# Mutating a minibinder against a BFN domain protein

The target is a BFN domain-containing protein from Katanobacteria, possibly one domain of a longer chain. Its binding site spans strands, neighboring loops and part of a helix.

Target sequence: MLTEVIIKAIAPIPSTDANLYSLYLITQNRHLALPIEISANAAKSLMLAVQKEQTPRPHVHDTMRRMAAMLNGKIKCAIINFYAEGIFYSLLRVERNSEVYDLDSKLTDALGVAVRCGAPIYIESNILEEHGIILGDI

Starting minibinder, 87 residues: GPIMKLLIPPQIDDPKLPKDIVLEATTLEGMLAALEEAHAEFKRILARFEAKGLGTKKNQENVADATFIAAFRKYQIGLFREGIAKQ

Here is the predicted structure of the unmutated complex.
């Protein structure tokens, strides 16, 4: 079952020296947050997307968005569909000519494109149930 | 050290609430201080919503949103305090 999430925060991980960040995804009812470890470069890229920040040179995720549009494809959503051994797997769902194509994508690429397109983000509910944290008890 | 950035996008569509937090610092202590200052300001905003009472659905939503935002910021403060203690 798919559950919609939004980006709650992008924050440095203070317990390491590895220059890593946590991406926090949160459910619509705001009870569960999913922390996902990402690189500093991925975090910076995603922050640009979230803040709708213009850059002098196009980001690769903007190029991906524009290529889909030029080929009459619509970015429908990003889906976090599987987790194994520390890796969150993702699909970027594209619709073209009433057909749907699910493209295997690195998590931060799928989210980066989806956010830039204003497309929703979904996750398999079992991933939230196993790895989510409850913020109300903090 | 390199510049760390923390981003919390807006969770409440109310022009009276602060927009997203964008905090920058070069040390964990600097980030903690920035988080604590932002949290203190947000607690003052929450108190203003609570003082209006729960007479409207919009204000009820604002109080719930602000309470949730405060909880997440307190969680982040805890993580940074723990990280500093382990240095």
């Amino acid at each position: 079952m798919l559950t919609e999430v939004i980006i709650k925060a992008i924050a440095p991980i203070p317990s390491t020296d590895a220059n890593l960040y946590s991406l926090y995804l949160i459910t619509q009812n705001r009870h569960l947050a999913l922390p996902i470890e990402i690189s500093a470069n991925a975090a910076k890229s995603l922050m640009l997307a979230v803040q709708k920040e213009q850059t002098p040179r196009p980001h690769v995720h903007d190029t991906m968005r524009r290529m889909a549009a030029m080929l009459n494809g619509k970015i429908k959503c990003a889906i976090i569909n599987f987790y194994a051994e520390g890796i969150f797997y993702s699909l970027l769902r594209v619709e073209r000519n009433s057909e749907v194509y699910d493209l295997d994508s690195k998590l931060t690429d799928a989210l980066g494109v989806a956010v830039r397109c204003g497309a929703p983000i979904y996750i398999e509910s079992n991933i939230l149930e196993e790895h989510g944290i409850i913020l109300g008890d903090i | 050290g390199p510049i760390m950035k923390l981003l919390i996008p807006p969770q409440i569509d109310d022009p009276k609430l602060p927009k997203d937090i964008v905090l920058e610092a070069t040390t964990l202590e600097g980030m903690l201080a920035a988080l604590e200052e932002a949290h203190a300001e947000f607690k003052r905003i929450l108190a203003r919503f609570e003082a209006k009472g729960l007479g409207t659905k919009k204000n009820q939503e604002n109080v719930a949103d602000a309470t949730f935002i405060a909880a997440f910021r307190k969680y982040q403060i805890g993580l940074f305090r723990e990280g500093i203690a382990k240095q």

The binder presents its first strand and second helix to this site. All structures here are models, and all outcomes are predictions made from them. Each step mutates the reference, the best design so far, and is compared with it.

## Step 1: methionine 4 to phenylalanine, leucine 79 to aspartate

Q: Binder Met4, in the first strand, rests on target Pro12, and Leu79, in the second helix, on target Pro14. What do a ring and an acid do here?

A: Predicted binding is sharply reduced. Phe4 adds target Ala18, but Asp79 only grazes target Pro14, and hydrogen bonds disappear elsewhere. A charge may suit this nonpolar spot poorly, though neither mutation is isolated.

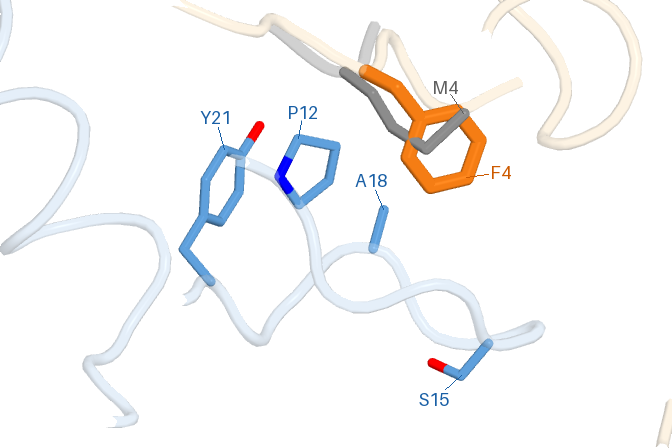
Methionine 4 to phenylalanine near target Pro12 and Ala18, with the old side chain gray, the new one orange and target residues blue. Dashes in these pictures mark polar contacts in a single prediction; only those that persist from model to model count as bonds in the text.

## Step 2: proline 10 to asparagine, aspartate 20 to phenylalanine

Q: Neither binder Pro10, in a loop, nor Asp20, in the second strand, steadily touches the target. Does replacing them matter?

A: Predicted binding is about unchanged. Phe20 reaches target Lys8 and Val50 while binder Pro9 leaves that valine, perhaps an even trade.

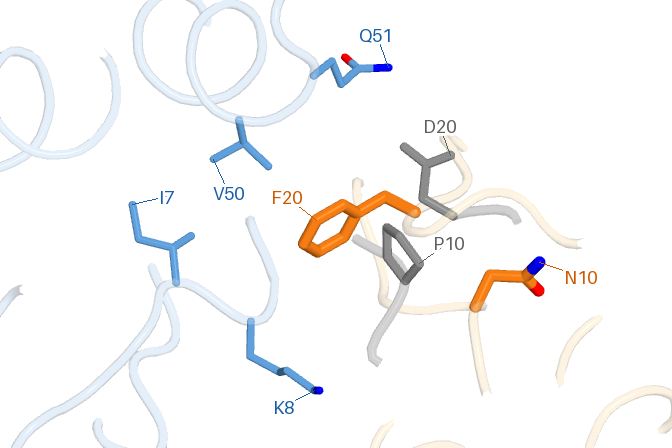
Proline 10 to asparagine and aspartate 20 to phenylalanine, with target Lys8, Val50 and Gln51.

## Step 3: proline 10 to asparagine

Q: What about mutating binder Pro10, with no steady target contact, alone?

A: The mutation is predicted to be harmless, with no gain. Asn10 also stays clear of the target.

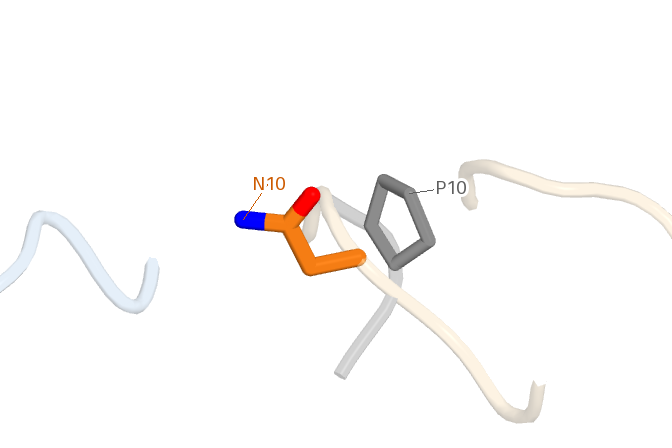
Proline 10 to asparagine, with no target residue close enough to draw.

## Step 4: leucine 7 to lysine, phenylalanine 80 to histidine

Q: Binder Leu7 pairs its strand backbone with target Ile10 and lies against target Met47, Val50 and Gln51. Phe80, in the second helix, covers target Pro12 and Pro14. Can both turn polar?

A: The variant is far inferior by the score, and the model cannot place it confidently. Losing nonpolar packing at either position could be responsible.

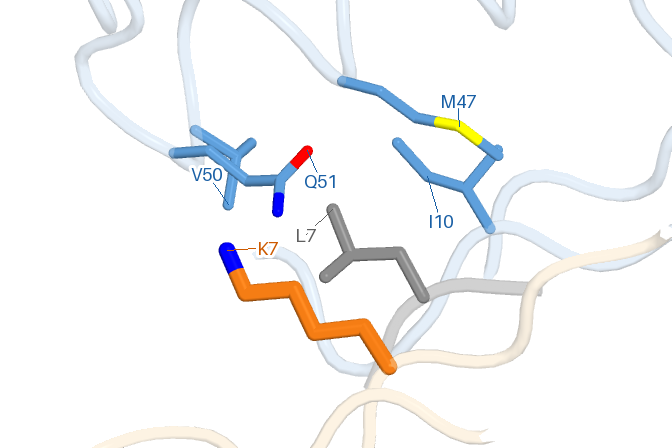
Leucine 7 to lysine, laid onto the earlier pose, near target Ile10, Met47, Val50 and Gln51.

## Step 5: aspartate 20 to serine

Q: Binder Asp20 has no steady partner on the target. Does removing its charge count?

A: Predicted binding hardly moves. Ser20 makes no lasting contact either, so the charge seems unimportant.

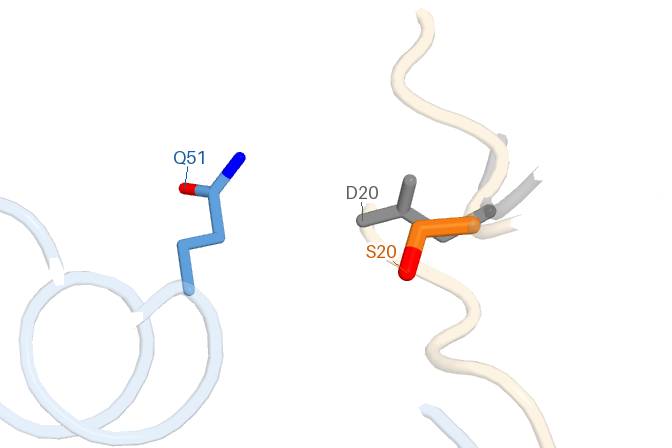
Aspartate 20 to serine, near target Gln51.

## Step 6: proline 9 to valine, lysine 58 to arginine

Q: Binder Pro9, in the first strand, touches target Val50, while Lys58, in the second helix, has no steady contact. How does this pair fare?

A: Predicted binding is greatly improved, and both mutations enter the reference. Val9 packs against target Lys8 and hydrogen-bonds to it, backbone to backbone. Binder Asp65 gains a salt bridge to the same lysine. Valine has the backbone NH that proline lacks, which plausibly extends the strand pairing. Arg58 remains out of contact, although its share is not tested separately.

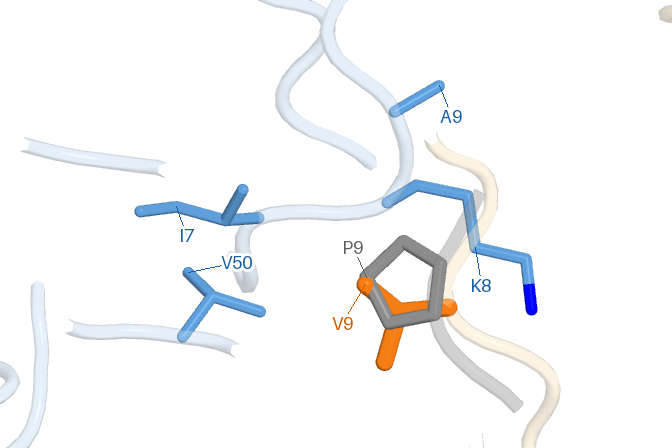
Proline 9 to valine, with target Ile7, Lys8, Ala9 and Val50.

## Step 7: leucine 28 to tyrosine, phenylalanine 72 to isoleucine

Q: Binder Leu28, in the first helix, meets target Pro14 and Ser15. Phe72, in the second, sits against target Ala9, Tyr24 and Leu135. What if the first gains a ring and the second loses one?

A: The pair is predicted to be very harmful. Tyr28 keeps only target Pro14, and Ile72 only target Tyr24. Both pack less widely, but the blame cannot be divided.

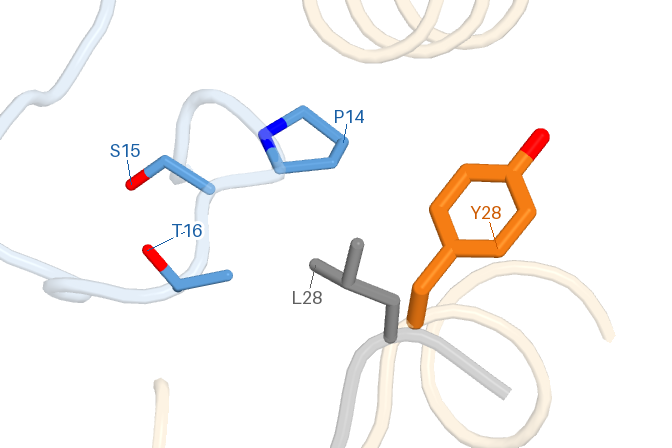
Leucine 28 to tyrosine, beside target Pro14, Ser15 and Thr16.

## Step 8: leucine 7 to threonine, phenylalanine 80 to isoleucine

Q: Binder Leu7 lies on target Met47, Val50 and Gln51, and Phe80 on target Pro14. Will smaller, branched side chains serve?

A: Predicted binding drops steeply, and no reliable pose emerges. Threonine may be too short and polar for its patch, or isoleucine a poor substitute for the ring.

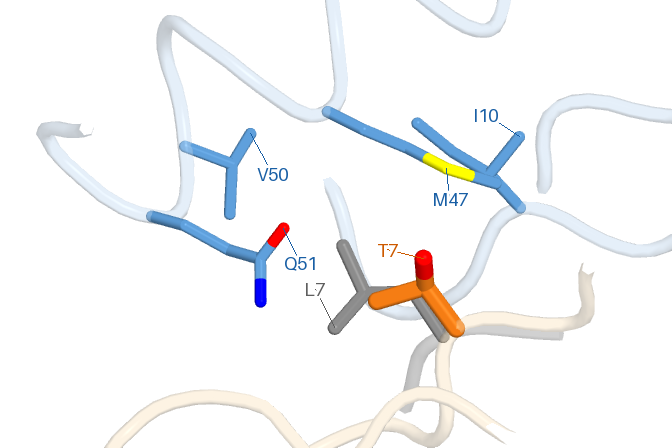
Leucine 7 to threonine, overlaid on the earlier pose, with target Ile10, Met47, Val50 and Gln51.

## Step 9: lysine 74 to phenylalanine

Q: Binder Lys74, in the second helix, just brushes target Ile138. What does a ring do there?

A: The score is essentially level. Phe74 is equally distant, so its nonpolar surface apparently goes unused.

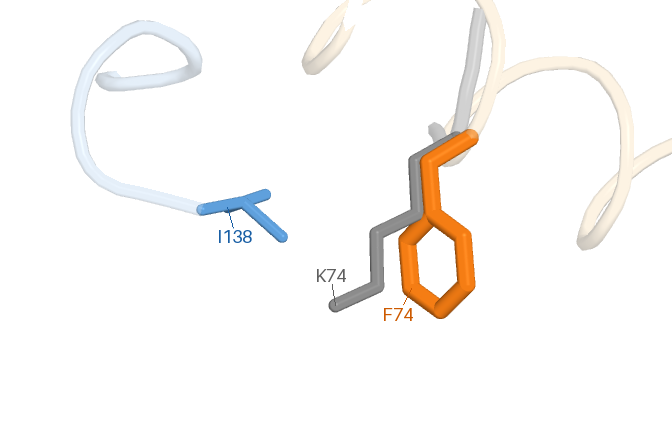
Lysine 74 to phenylalanine, near target Ile138.

## Step 10: proline 10 to methionine, leucine 79 to valine

Q: Binder Pro10 now skims target Lys8, and Leu79 skims target Pro14 and Tyr24. How do other nonpolar residues compare?

A: The pair is predicted to be neutral. Met10 stays peripheral, while Val79 settles onto target Pro14.

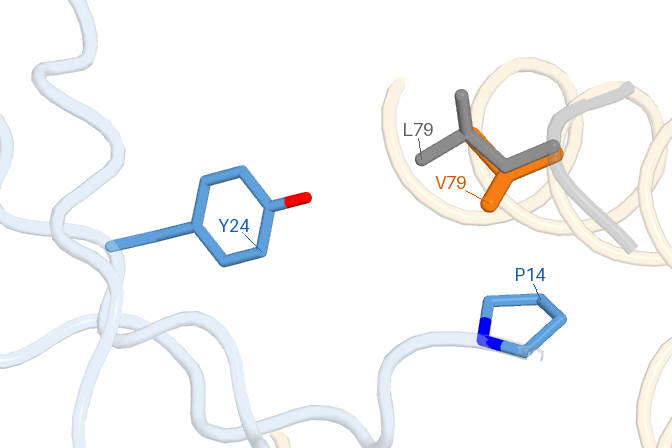
Leucine 79 to valine, with target Pro14 and Tyr24.

## Step 11: leucine 79 to valine

Q: And if binder Leu79, lightly touching target Pro14 and Tyr24, is mutated alone?

A: Predicted binding is again about unchanged. Val79 rests on target Pro14, suggesting that either nonpolar side chain fits this edge.

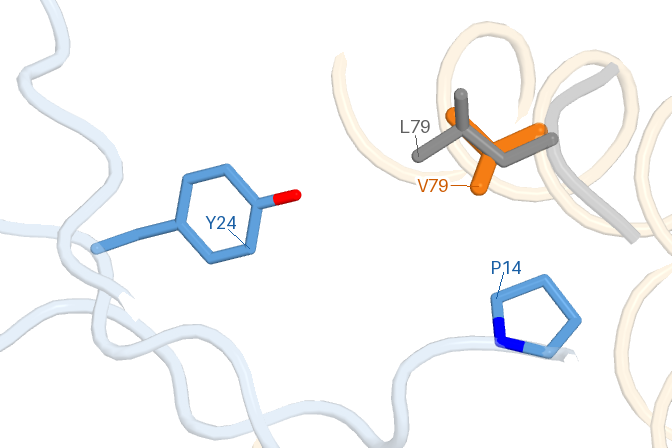
Leucine 79 to valine alone, beside target Pro14 and Tyr24.

## Step 12: methionine 4 to tryptophan

Q: Binder Met4 leans on target Pro12. What does a much larger side chain do?

A: It is predicted to be harmless, but no better. Trp4 keeps target Pro12 and adds Ala18. This room for a ring makes Asp79 the likelier culprit in step 1.

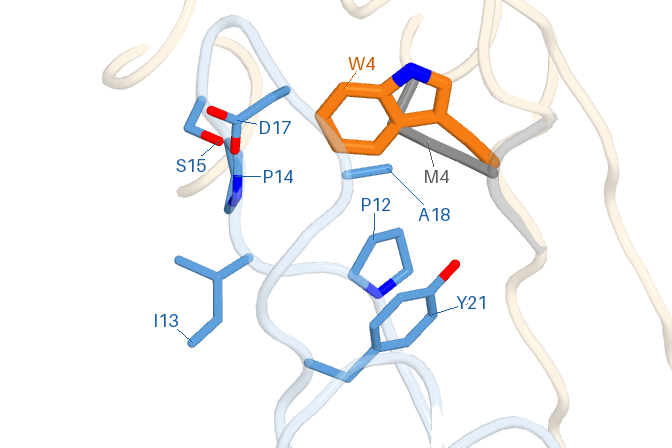
Methionine 4 to tryptophan, near target Pro12, Ala18 and Tyr21.

## Step 13: lysine 5 to alanine

Q: Binder Lys5, in the first strand, packs against target Met47 and has a backbone hydrogen bond with target Tyr21. What happens when it is trimmed?

A: The mutation is predicted to be strongly harmful. Ala5 loses both and touches target Ala11 instead. The Tyr21 bond also vanished in steps 11 and 12 at no cost, so the long side chain's packing probably matters more.

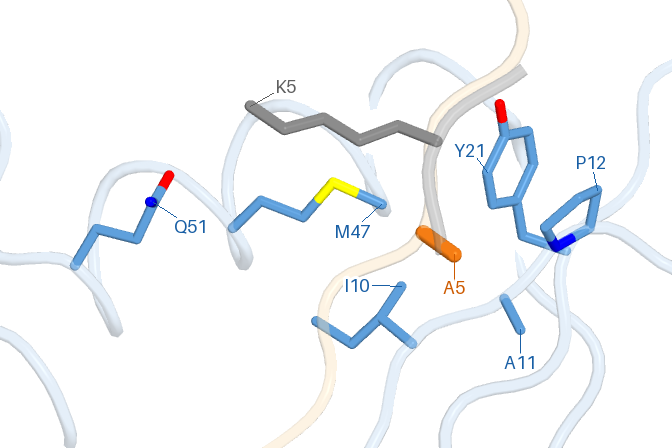
Lysine 5 to alanine, with target Ala11, Tyr21, Met47 and Gln51.

## Step 14: phenylalanine 80 to tyrosine, glutamine 87 to leucine

Q: Binder Phe80 sits on target Pro14, and the terminal Gln87 on target Thr16. What follows from mutating both?

A: Predicted binding stays about the same. Both contacts persist, and Tyr80 adds a hydrogen bond to the backbone of target Pro12. That bond may merely replace one with water.

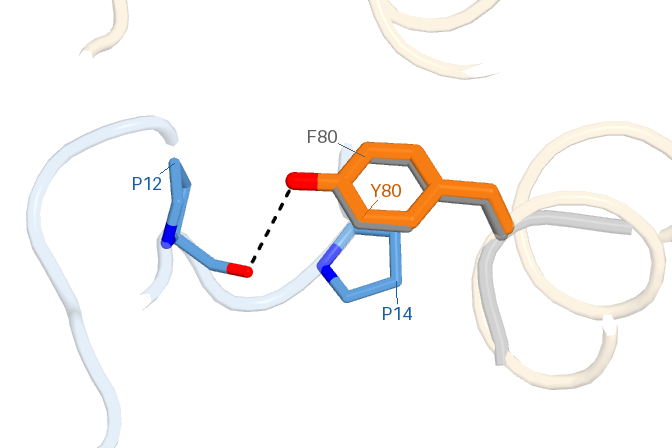
Phenylalanine 80 to tyrosine, with target Pro12 and Pro14.

## Step 15: methionine 4 to tryptophan, lysine 16 to asparagine

Q: Binder Met4 touches target Pro12, while Lys16, in a loop, has no steady contact. How do these mutations combine?

A: The variant is neither superior nor inferior by the score. Trp4 stays on target Pro12, and Asn16 remains outside the interface.

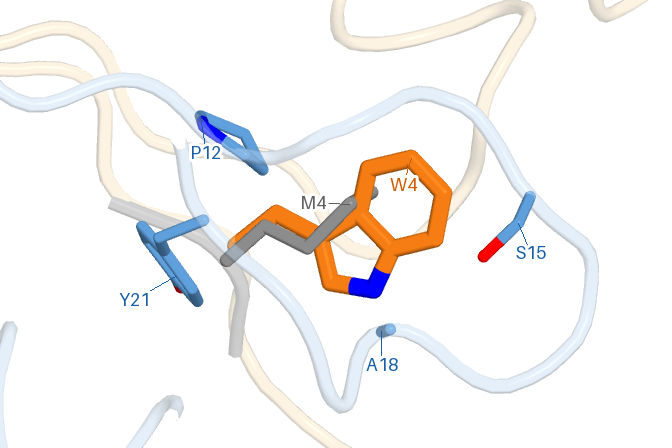
Methionine 4 to tryptophan, with target Pro12, Ser15, Ala18 and Tyr21.

## Step 16: leucine 7 to phenylalanine, phenylalanine 72 to glutamine

Q: Binder Leu7 covers target Met47, Val50 and Gln51, and Phe72 covers target Ala9, Tyr24 and Leu135. What if one turns aromatic and the other polar?

A: Predicted binding is reduced. Phe7 retains the leucine's contacts and adds packing on target Ile10, whereas Gln72 hardly reaches its neighbors. Either crowding at 7 or thinner packing at 72 could explain it.

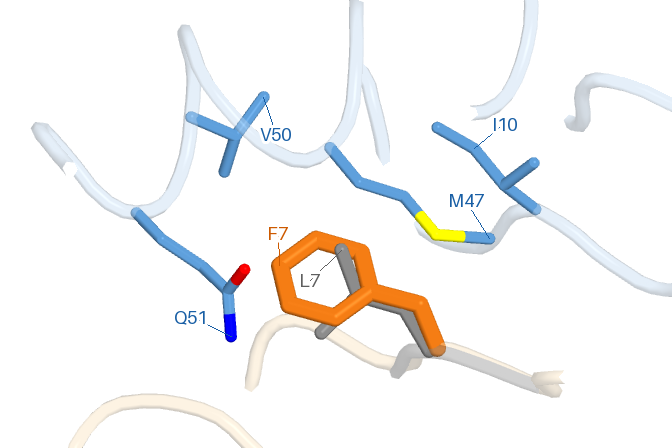
Leucine 7 to phenylalanine, with target Ile10, Met47, Val50 and Gln51.

## Step 17: proline 10 to asparagine, aspartate 20 to phenylalanine

Q: Binder Pro10 grazes target Lys8, and Asp20 grazes target Gln51. How does step 2's pair fare alongside Val9 and Arg58?

A: This time it is predicted to be helpful, and both mutations join the reference. Asn10 has no steady contact, while Phe20 lies on target Val50 and Gln51. The ring may cover surface vacated by binder Pro9, though it is never tested alone.

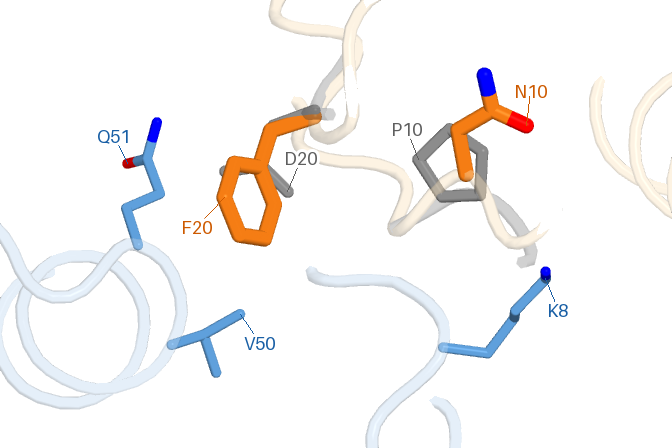
Proline 10 to asparagine and aspartate 20 to phenylalanine, near target Lys8, Val50 and Gln51.

## Step 18: leucine 6 to serine, phenylalanine 72 to asparagine

Q: Binder Leu6, in the first strand, contacts target Ala11 and Pro12, and Phe72 contacts target Ala9, Tyr24 and Leu135. What do small polar replacements do?

A: Predicted binding is roughly unchanged, although both new side chains scarcely meet the target. The contacts do not explain this, and it cautions against blaming position 72 for steps 7 and 16.

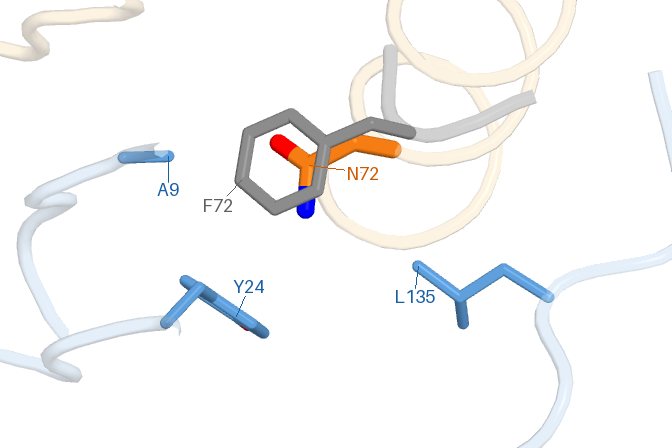
Phenylalanine 72 to asparagine, with target Ala9, Tyr24 and Leu135.

## Step 19: arginine 73 to leucine

Q: Binder Arg73, in the second helix, has no steady target contact. Does leucine make a difference?

A: The variant is superior by the score and becomes the reference. Leu73 makes no steady contact either, but binder Lys5 hydrogen-bonds to target Gln51, Phe68 reaches target Ala33, and Lys74 reaches target Asp137. The effect is presumably indirect, perhaps through how the helix sits.

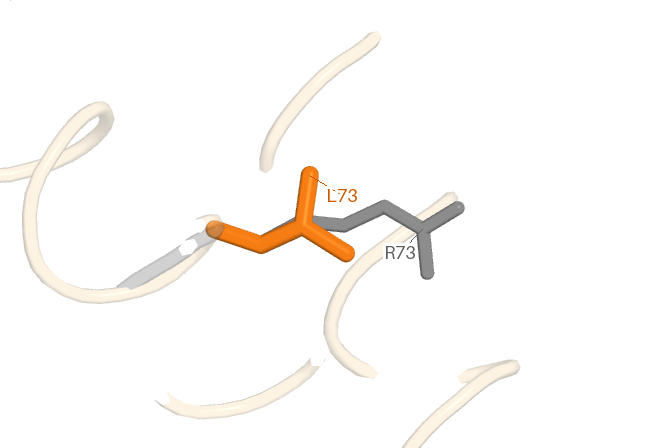
Arginine 73 to leucine, with no target residue within drawing range.

## The resulting design

The best design carries Val9, Asn10, Phe20, Arg58 and Leu73. It is far superior to the start by the score, with a confidently modeled interface.

Final sequence: GPIMKLLIVNQIDDPKLPKFIVLEATTLEGMLAALEEAHAEFKRILARFEAKGLGTKRNQENVADATFIAAFLKYQIGLFREGIAKQ

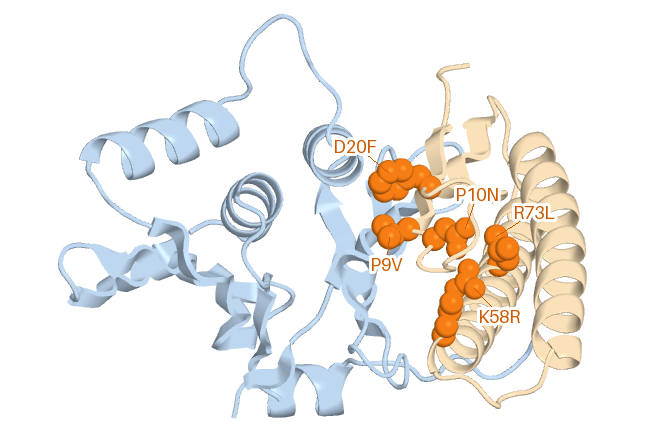
The final complex, with the target pale blue, the binder pale orange and mutated side chains as orange spheres.

## What this target wants

The predictions favor a binder strand paired with target Lys8 and Ile10, with valine rather than proline at 9. Beside it, they favor long Lys5, nonpolar Leu7 and aromatic Phe20 over the patch formed by target Met47, Val50 and Gln51.

On the second helix, the favored design sets Phe68 and Tyr75 around target Leu135, and acidic Glu61 and Asp65 against target Arg30, though none of these was mutated. Near target Pro14, leucine or valine suits binder position 79, and phenylalanine or tyrosine suits 80. Leucine is preferred to arginine at 73, while positions 4, 6, 10 and 74 look permissive, and the evidence at 72 is mixed.

The clearest thing to avoid is trimming Lys5 to alanine. Paired mutations also argue, less directly, against polar residues at 7, histidine or isoleucine at 80, aspartate at 79 and tyrosine at 28.